Reading a nanobody interface, one mutation at a time

A lone tryptophan, the only one in the target's sequence, sits on a strand at the edge of a site built from strands, loops and a helix. The target is a nuclear transport factor 2 family protein from Nocardiopsaceae, and the binder is a nanobody (VHH). All structures and binding outcomes here are computed predictions, not assay results.

Target sequence: MTVEKEAGPRLDVDTLRHAVEDRDSEAMLSLFTEDAEYELINRNAPPGSPHALHGREEIGAAVRDVFSRDMTHELVSVVIEEDHAAYEELCTYPDGSRVLAIAMLDLTDGRIASCRTIEAWDE

Starting nanobody: EVQLVESGGGLVQAGGSLRLFCAASGFTVSDYNMAWLRQAPGKRREWVALIFTNGFANYADSVKDRFTISRDNAKNTVSLQMNSLKPEDTAIYFCARARGFFFTLWGQGTQVTVSS

Modelled complex:
């Protein structure tokens, strides 16, 4: 006898939006697995040498740093699948400088196990 | 005014060590993420090491376990200890102030040359 199992949990988008837009570091970190991997690629950190953070402690240092800054964050769009997600975030500093980031996520039980972010800055 | 001045570069044989220094003026280094970047001949300027305001340090894979970034808040300086140097570490090294992971302020750089 075979019973089809219910689909697993998905990324909690309500928590993601709150974390991003209200700069809630603990809410953001709650979305990651304990041993999550994070990579960030930009013009000074190419794919062959990205900024890489290993585990929630290192990711926490970066998240708390970014969320302590006087800037606004907008979750522009989100695409959700069972094992994957992607989101687009626009950040704006008080001087009007912007950062646009696209994050690709691999999920385990609805939590982020790996995150690869590409960002571009105003010149 | 706001400026960063790097020093400590020079010629060193492979396997040797060198310590770079960065003096900041016009701002307090502990209020910002600070970093070292390098530019090898024919290559783009790439990050090497970053120290967050809370003191956590992060390194490019190519230098991990050989280089150490540190900050001296009393002297308002940042340093880079470079051990087990290799010819591929030859580059101009820049100290930088960061907004997150974005580097918009840096000095003139200091040349490091590693001979075989």
């Amino acid at each position: 006898m075979t019973v089809e199992k219910e689909a697993g949990p998905r990324l909690d988008v309500d928590t993601l939006r709150h974390a991003v837009e209200d700069r809630d570091s603990e809410a953001m970190l709650s979305l990651f697995t304990e041993d999550a991997e994070y990579e960030l690629i930009n013009r000074n950190a190419p794919p062959g040498s990205p900024h890489a953070l290993h585990g929630r402690e290192e990711i926490g240092a970066a998240v708390r740093d970014v969320f302590s800054r006087d800037m606004t964050h907008e979750l522009v769009s989100v695409v959700i699948e069972e094992d994957h997600a992607a989101y687009e975030e626009l950040c704006t500093y008080p001087d009007g400088s912007r950062v646009l980031a696209i994050a690709m996520l691999d999920l385990t039980d609805g939590r982020i196990a790996s995150c690869r972010t590409i960002e571009a800055w105003d010149e | 005014e706001v400026q960063l001045v790097e020093s400590g570069g020079g010629l060193v044989q492979a396997g040797g060590s060198l310590r770079l220094f960065c003096a900041a003026s016009g701002f307090t280094v502990s209020d910002y993420n600070m970093a070292w970047l390098r530019q090898a001949p024919g290559k783009r300027r790439e990050w090497v090491a970053l120290i967050f305001t809370n003191g956590f340090a992060n390194y490019a894979d190519s230098v991990k376990d050989r280089f150490t970034i540190s900050r001296d808040n009393a002297k308002n300086t940042v340093s880079l200890q470079m051990n087990s140097l290799k010819p591929e570490d030859t580059a101009i090294y820049f100290c930088a102030r960061a907004r997150g992971f974005f580097f918009t302020l840096w000095g003139q750089g200091t040349q490091v040359t590693v001979s075989s």

Residues are numbered sequentially along each chain, not by an antibody scheme. Each design adds one mutation to the parent, the best nanobody so far. Mutated residues are the binder's, and the residues they touch are the target's.

1. Q: In CDR3, Arg99 packs on the target's Tyr93 and Trp121 and forms a salt bridge with Asp95. How should R99K rank against the parent? A: Level with it in predicted binding, so the parent stays. Lysine keeps only the Tyr93 contact, which suggests that the salt bridge adds little.

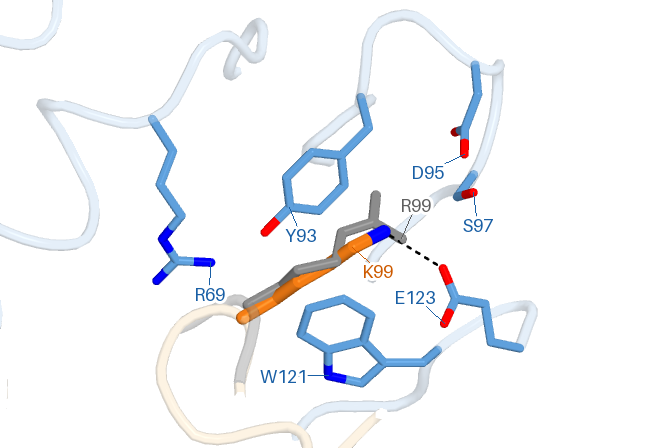
R99K near Tyr93, Asp95 and Trp121, with the old side chain gray, the new one orange and target residues blue. Throughout, dashed lines are the polar contacts of just the one model drawn; the text follows the consensus of the predictions, so the two can differ.

2. Q: Phe103, also in CDR3, packs on Asn44 in a target loop. Would you expect F103Y to help the binder engage? A: Yes, it is predicted to help, and this design becomes the parent. Tyrosine keeps the packing and hydrogen-bonds to His51, while binder Phe52 gains contact with Ala61. The added hydroxyl may contribute, though this comparison cannot show that its bond is the cause.

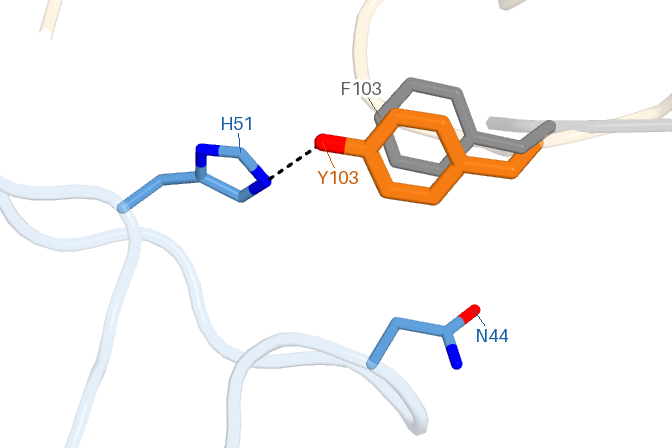
F103Y with target Asn44 and His51.

3. Q: Leu50 in CDR2 only grazes His51. Is L50D predicted to bind less well than the parent? A: Yes, far weaker binding is predicted, and leucine stays. The variant has no reliable pose. So light a contact does not explain the loss, but burying a charge here may be costly.

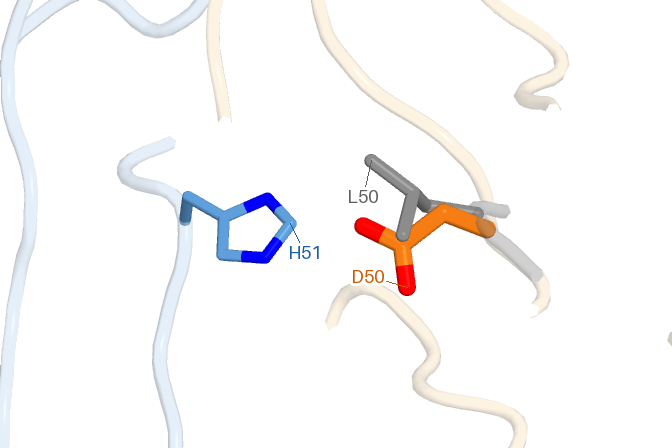
L50D beside target His51.

4. Q: Phe102 in CDR3 rests on Trp121. Where should F102W rank? A: About level with the parent in the predictions, so it is not kept. The larger ring retains Trp121 and also reaches Asn42 and Arg43, apparently without benefit.

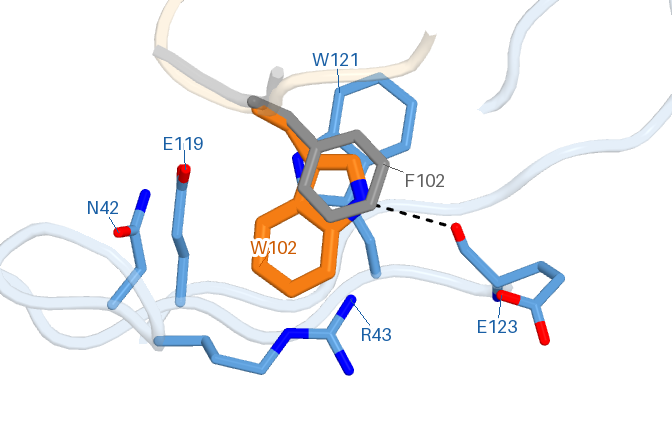
F102W with target Asn42, Arg43 and Trp121.

5. Q: Phe101 in CDR3 packs between Leu40 and His51 on the target's strands and Ala62 on its helix. Would you expect F101P to help? A: No, it is predicted to hinder engagement severely, and it is dropped. No dependable pose emerges. Proline removes the aromatic ring and constrains the backbone, and either change could spoil the fit.

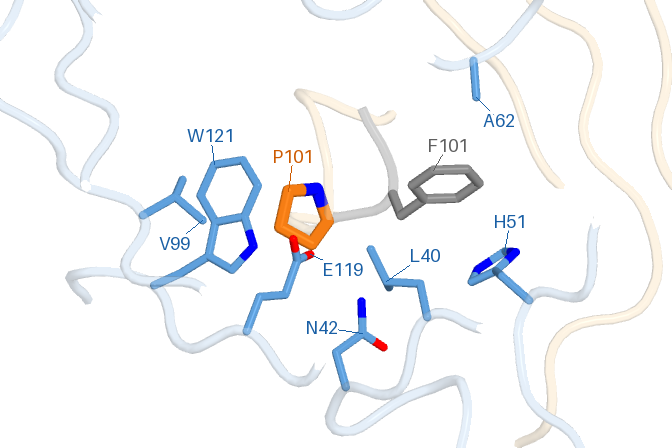
F101P superimposed on the parent's pose, near target Leu40, His51 and Ala62.

6. Q: With Phe101 still against Leu40, His51 and Ala62, is F101Q expected to bind less well than the parent? A: Yes, much weaker binding is predicted, so the parent stands. Again the pose is uncertain. Glutamine leaves the backbone flexible, so the likely problem is a polar amide replacing a ring in a largely nonpolar pocket.

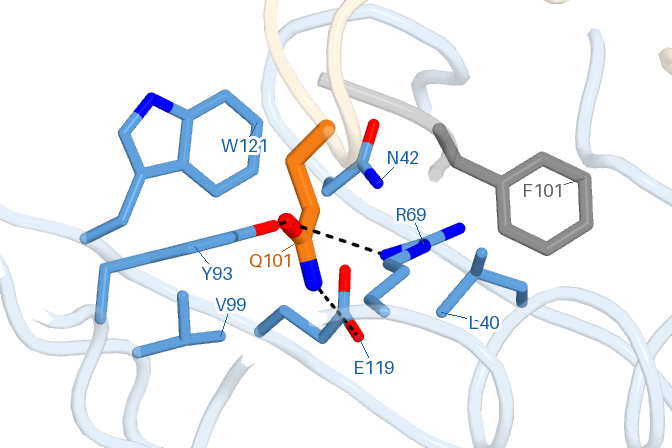
F101Q with target Leu40, Asn42, Val99 and Trp121.

7. Q: In the current parent, Arg99 packs on Tyr93 and pairs with Asp95. How should R99Y rank? A: Above the parent in predicted binding, and it is carried forward. Tyrosine gives up the salt bridge and packs on Arg69 as well as Tyr93. Binder Phe52 and Phe101 both gain Leu53, and binder Phe102 gains Tyr93. Since lysine also loses the bridge at no evident cost, this patch seems to reward ring packing more than charge.

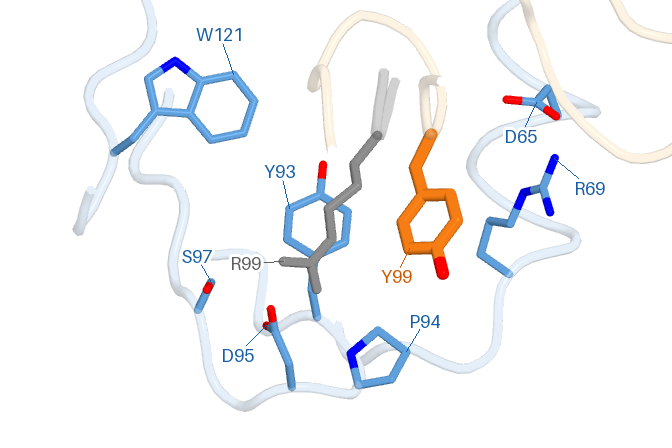
R99Y among target Arg69, Tyr93 and Asp95.

8. Q: Phe56 in CDR2 lies against Glu58 on the helix. Would you expect F56E to aid engagement? A: No, it is predicted to hinder it greatly and is not kept. The variant cannot be placed with confidence. Glutamate probably sacrifices the ring's packing while bringing a negative charge up to an acidic neighbour.

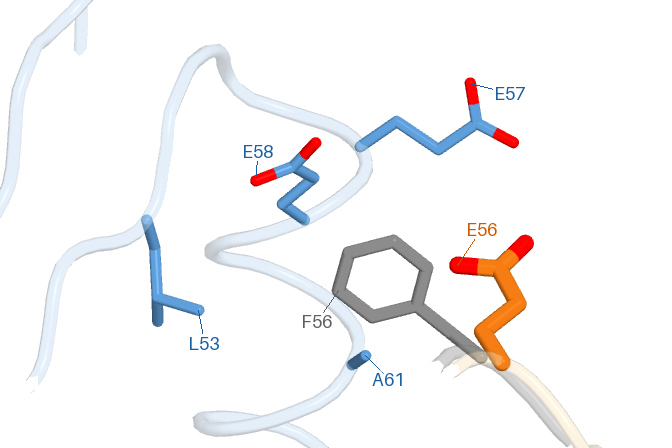
F56E superimposed on the parent's pose, near target Glu57, Glu58 and Ala61.

9. Q: Leu50 still just brushes His51. Would one anticipate a drop in predicted binding from L50K? A: Yes, far weaker binding is predicted, and leucine remains. No trustworthy pose is found. With both charges faring badly, the position probably needs an uncharged side chain, perhaps to support the binder's neighbouring aromatic residues.

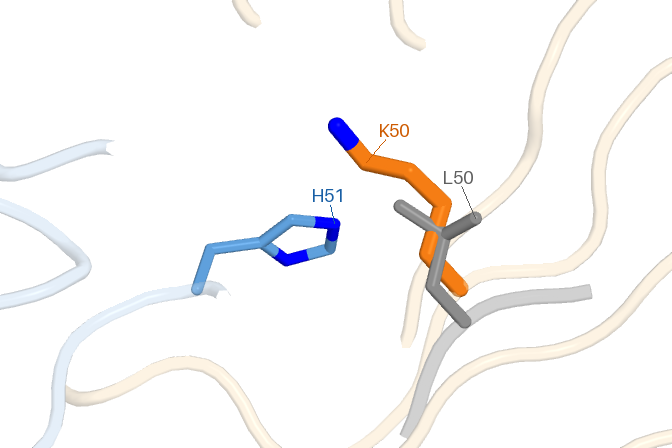
L50K beside target His51.

10. Q: Phe102 now packs on both Tyr93 and Trp121. How should F102L rank? A: Level with the parent in predicted binding, so phenylalanine stays. Leucine keeps those partners and adds Val99, and the backbone of binder Phe101 hydrogen-bonds to Asn42. Leucine, phenylalanine and tryptophan all serve, so hydrophobic character seems to matter more here than exact shape.

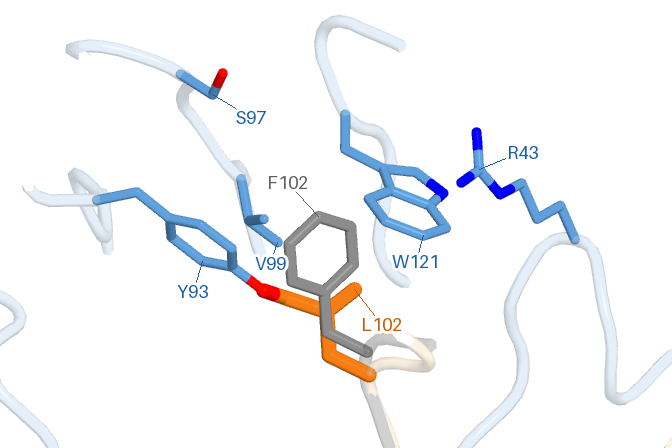
F102L with target Tyr93, Val99 and Trp121.

11. Q: Phe101 now touches Leu40, His51, Leu53 and Ala62. Would you expect F101D to help? A: No, it is predicted to hinder engagement sharply, and it is set aside. No credible pose results. A short, charged side chain would presumably leave the pocket unfilled and lose its hydration without compensation.

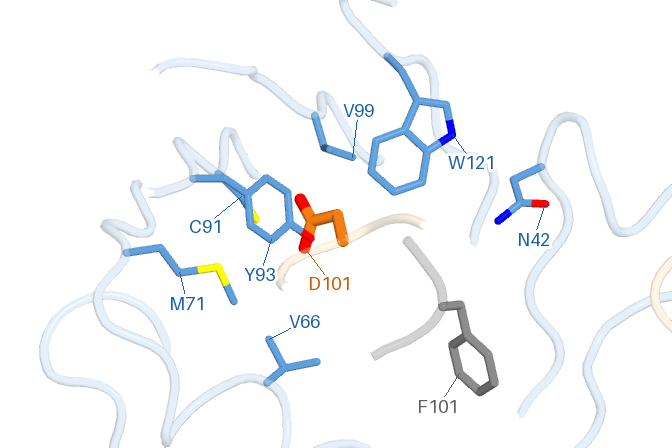
F101D superimposed on the parent's pose, near target Asn42, Val66, Val99 and Trp121.

12. Q: Given the same Phe101 contacts with Leu40, His51, Leu53 and Ala62, is F101L expected to bind less well than the parent? A: Yes, weaker binding is predicted, though the drop is milder than for the other replacements here. The parent stays. Leucine holds Leu40 and His51 but loses Leu53 and Ala62. Binder Tyr99 gains Met71 and binder Phe102 gains Val66 and Met71, but hydrogen bonds from binder Asn33 to Asp65 and from the binder Arg45 backbone to Asn44 disappear. Leucine seems to have suitable chemistry but too little reach.

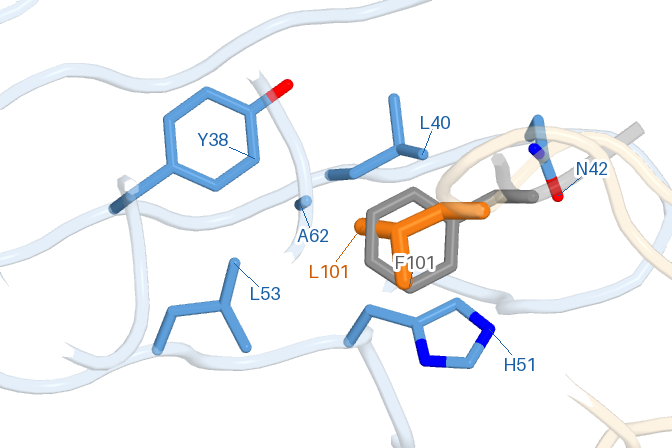
F101L with target Leu40, His51, Leu53 and Ala62.

13. Q: Tyr103 packs on Asn44 and hydrogen-bonds to His51. Where should Y103A rank? A: About level with the parent in the predictions, and tyrosine is retained. Alanine only skims Arg43 and Asn44. Backbone hydrogen bonds from binder Asp31 to Arg69 and binder Arg45 to Asn44 are lost, as is binder Phe52's contact with Leu53. The contacts do not explain the tie, but the His51 bond appears dispensable in this parent.

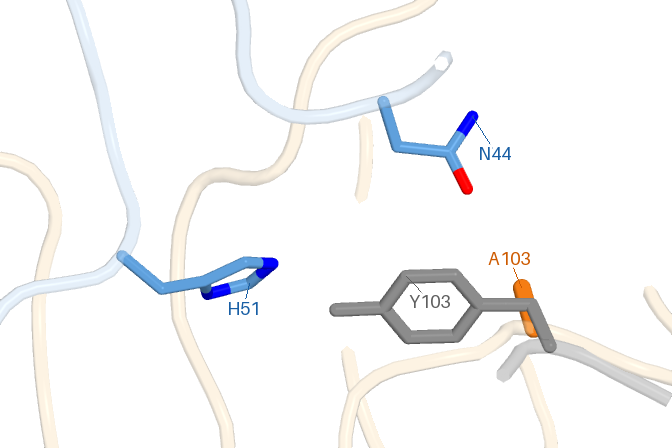
Y103A near target Asn44 and His51.

14. Q: With Tyr103 still meeting Asn44 and His51, would you expect Y103L to help? A: No, predicted engagement seems unaffected, so the parent stays. Leucine makes only glancing contact with Asn44. Binder Arg45 trades its backbone hydrogen bond to Asn44 for another bond to that residue, and binder Phe102 gains Val99. As with alanine, neither ring nor hydroxyl seems essential.

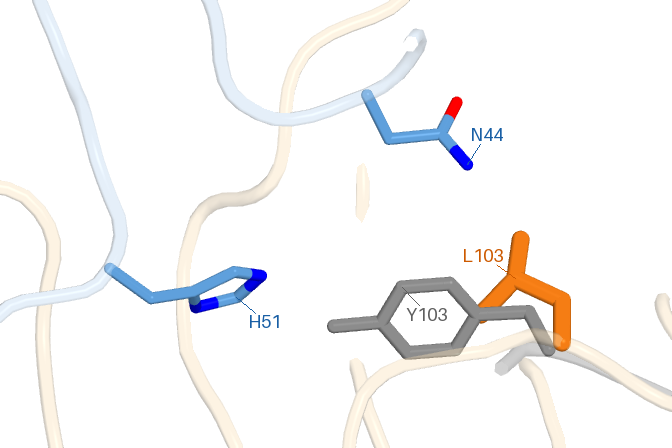
Y103L near target Asn44 and His51.

15. Q: Asn58 in CDR2 hydrogen-bonds to the backbone of Ala52. Is N58Q predicted to bind less well than the parent? A: No, comparable binding is predicted, and asparagine stays. The longer amide keeps that bond and adds one to His51. Its extra flexibility may offset whatever the new bond offers.

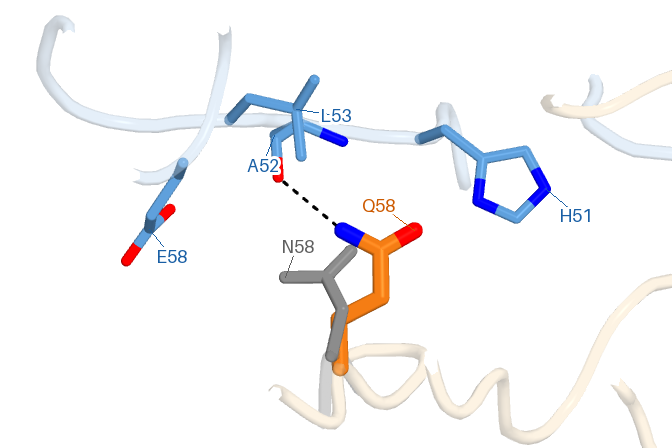
N58Q with target His51 and Ala52.

16. Q: Phe52 in CDR2 covers Leu53 on a strand and Ala61 and Ala62 on the helix. How should F52I rank? A: Far below the parent in predicted binding, so it is dropped. There is no convincing pose to inspect. Isoleucine is hydrophobic too, but its short, branched shape probably cannot cover the surface that a flat ring does.

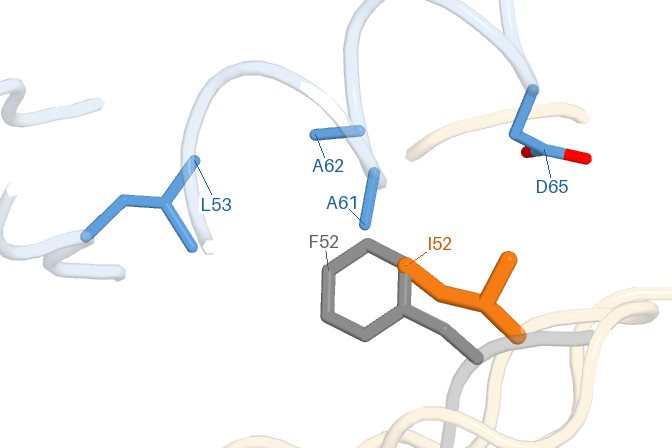
F52I with target Leu53, Ala61 and Ala62.

17. Q: Gly100 in CDR3 hydrogen-bonds through its backbone to Asp65. Would you expect G100P to help? A: No, it is predicted to hinder engagement badly, and glycine stays. Proline packs on Val66 instead. Binder Phe52 shifts from Leu53 toward Asp65, binder Thr53 bonds to Asp65 and binder Phe56 gains Ala61, while binder Arg45 loses its backbone bond to Asn44 and binder Glu46 leaves Pro46. Proline has no backbone NH to donate, and its rigidity probably disturbs the loop's seating.

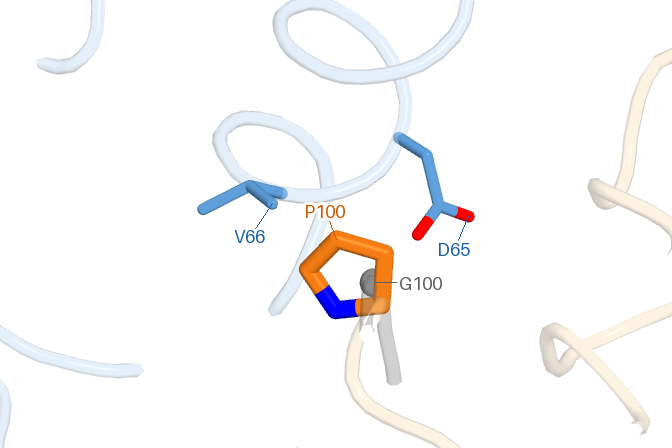
G100P with target Asp65 and Val66.

18. Q: Asn33 in CDR1 hydrogen-bonds to Asp65. Would one anticipate a drop in predicted binding from N33I? A: No, better binding is predicted, and this design becomes the parent. Isoleucine packs on Asp65, while binder Tyr99 gains Met71 and binder Phe102 gains Val99. Snug packing may be worth more than a hydrogen bond that competes with water, and it may also help seat CDR3.

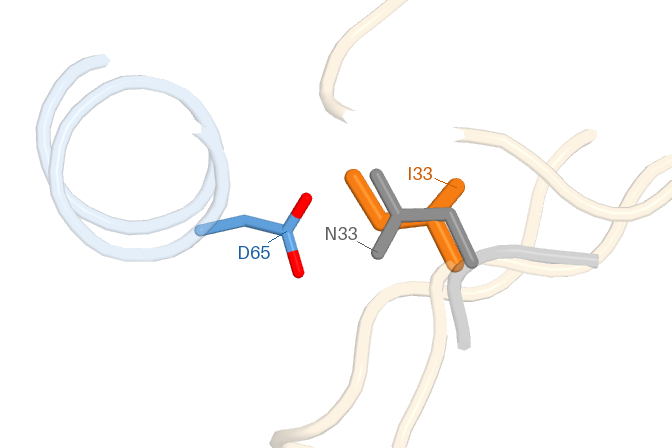
N33I beside target Asp65.

19. Q: In this parent, Tyr103 again packs on Asn44 and bonds to His51. How should Y103N rank? A: Far below the parent in predicted binding, so tyrosine stays. The pose shifts, and asparagine finds no stable partner. Binder Phe101 gains Val66, but binder Asp31 and Tyr32 lose Arg69, and binder Arg45 loses its backbone bond to Asn44. Because alanine and leucine are tolerated in the previous parent, the missing ring alone is an unlikely cause. A small polar amide may unsettle CDR3 here.

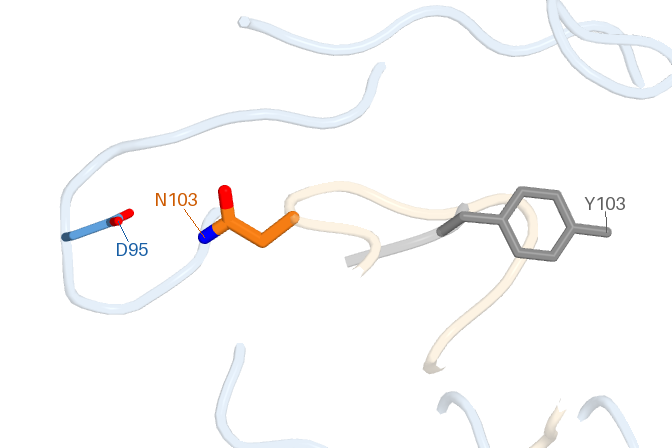
Y103N with the parent superimposed on the variant, showing target Asp95.

The best design overall is design 18, which carries F103Y, R99Y and N33I. It is predicted to bind far better than the starting nanobody, and its interface is modelled with confidence.

Final nanobody: EVQLVESGGGLVQAGGSLRLFCAASGFTVSDYIMAWLRQAPGKRREWVALIFTNGFANYADSVKDRFTISRDNAKNTVSLQMNSLKPEDTAIYFCARAYGFFYTLWGQGTQVTVSS

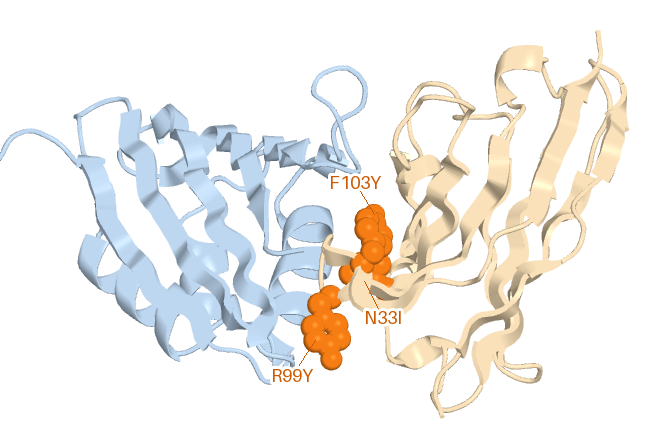
The final complex, with the target pale blue, the binder pale orange and the side chains that differ from the start as orange spheres.

What does this target want from a binder? The predictions favor aromatic rings where its strands meet its helix: binder Phe101 against Leu40, His51, Leu53 and Ala62, Phe52 over Leu53, Ala61 and Ala62, and Phe56 beside Glu58. Aliphatic substitutes fall short at 101 and 52. The predictions also favor binder Tyr99 over a positive charge against Arg69, Met71, Tyr93 and Pro94, and binder Ile33 over asparagine against Asp65. Binder Gly100 and Leu50 are best left in place.

Other binder positions look more forgiving. Position 102 accepts leucine, phenylalanine or tryptophan against Trp121, and 58 accepts either amide. At 103, tyrosine outranks phenylalanine, yet alanine and leucine match it in a later parent. The framework residues Leu37, Arg45, Glu46 and Trp47 meet the target stretch from Asn44 to His51, but no design tests them.

The predictions argue against either charge at binder position 50, glutamate at 56, proline at 100 or 101, polar or acidic side chains at 101, and asparagine at 103. Overall they favor well-fitted packing over extra hydrogen bonds or salt bridges.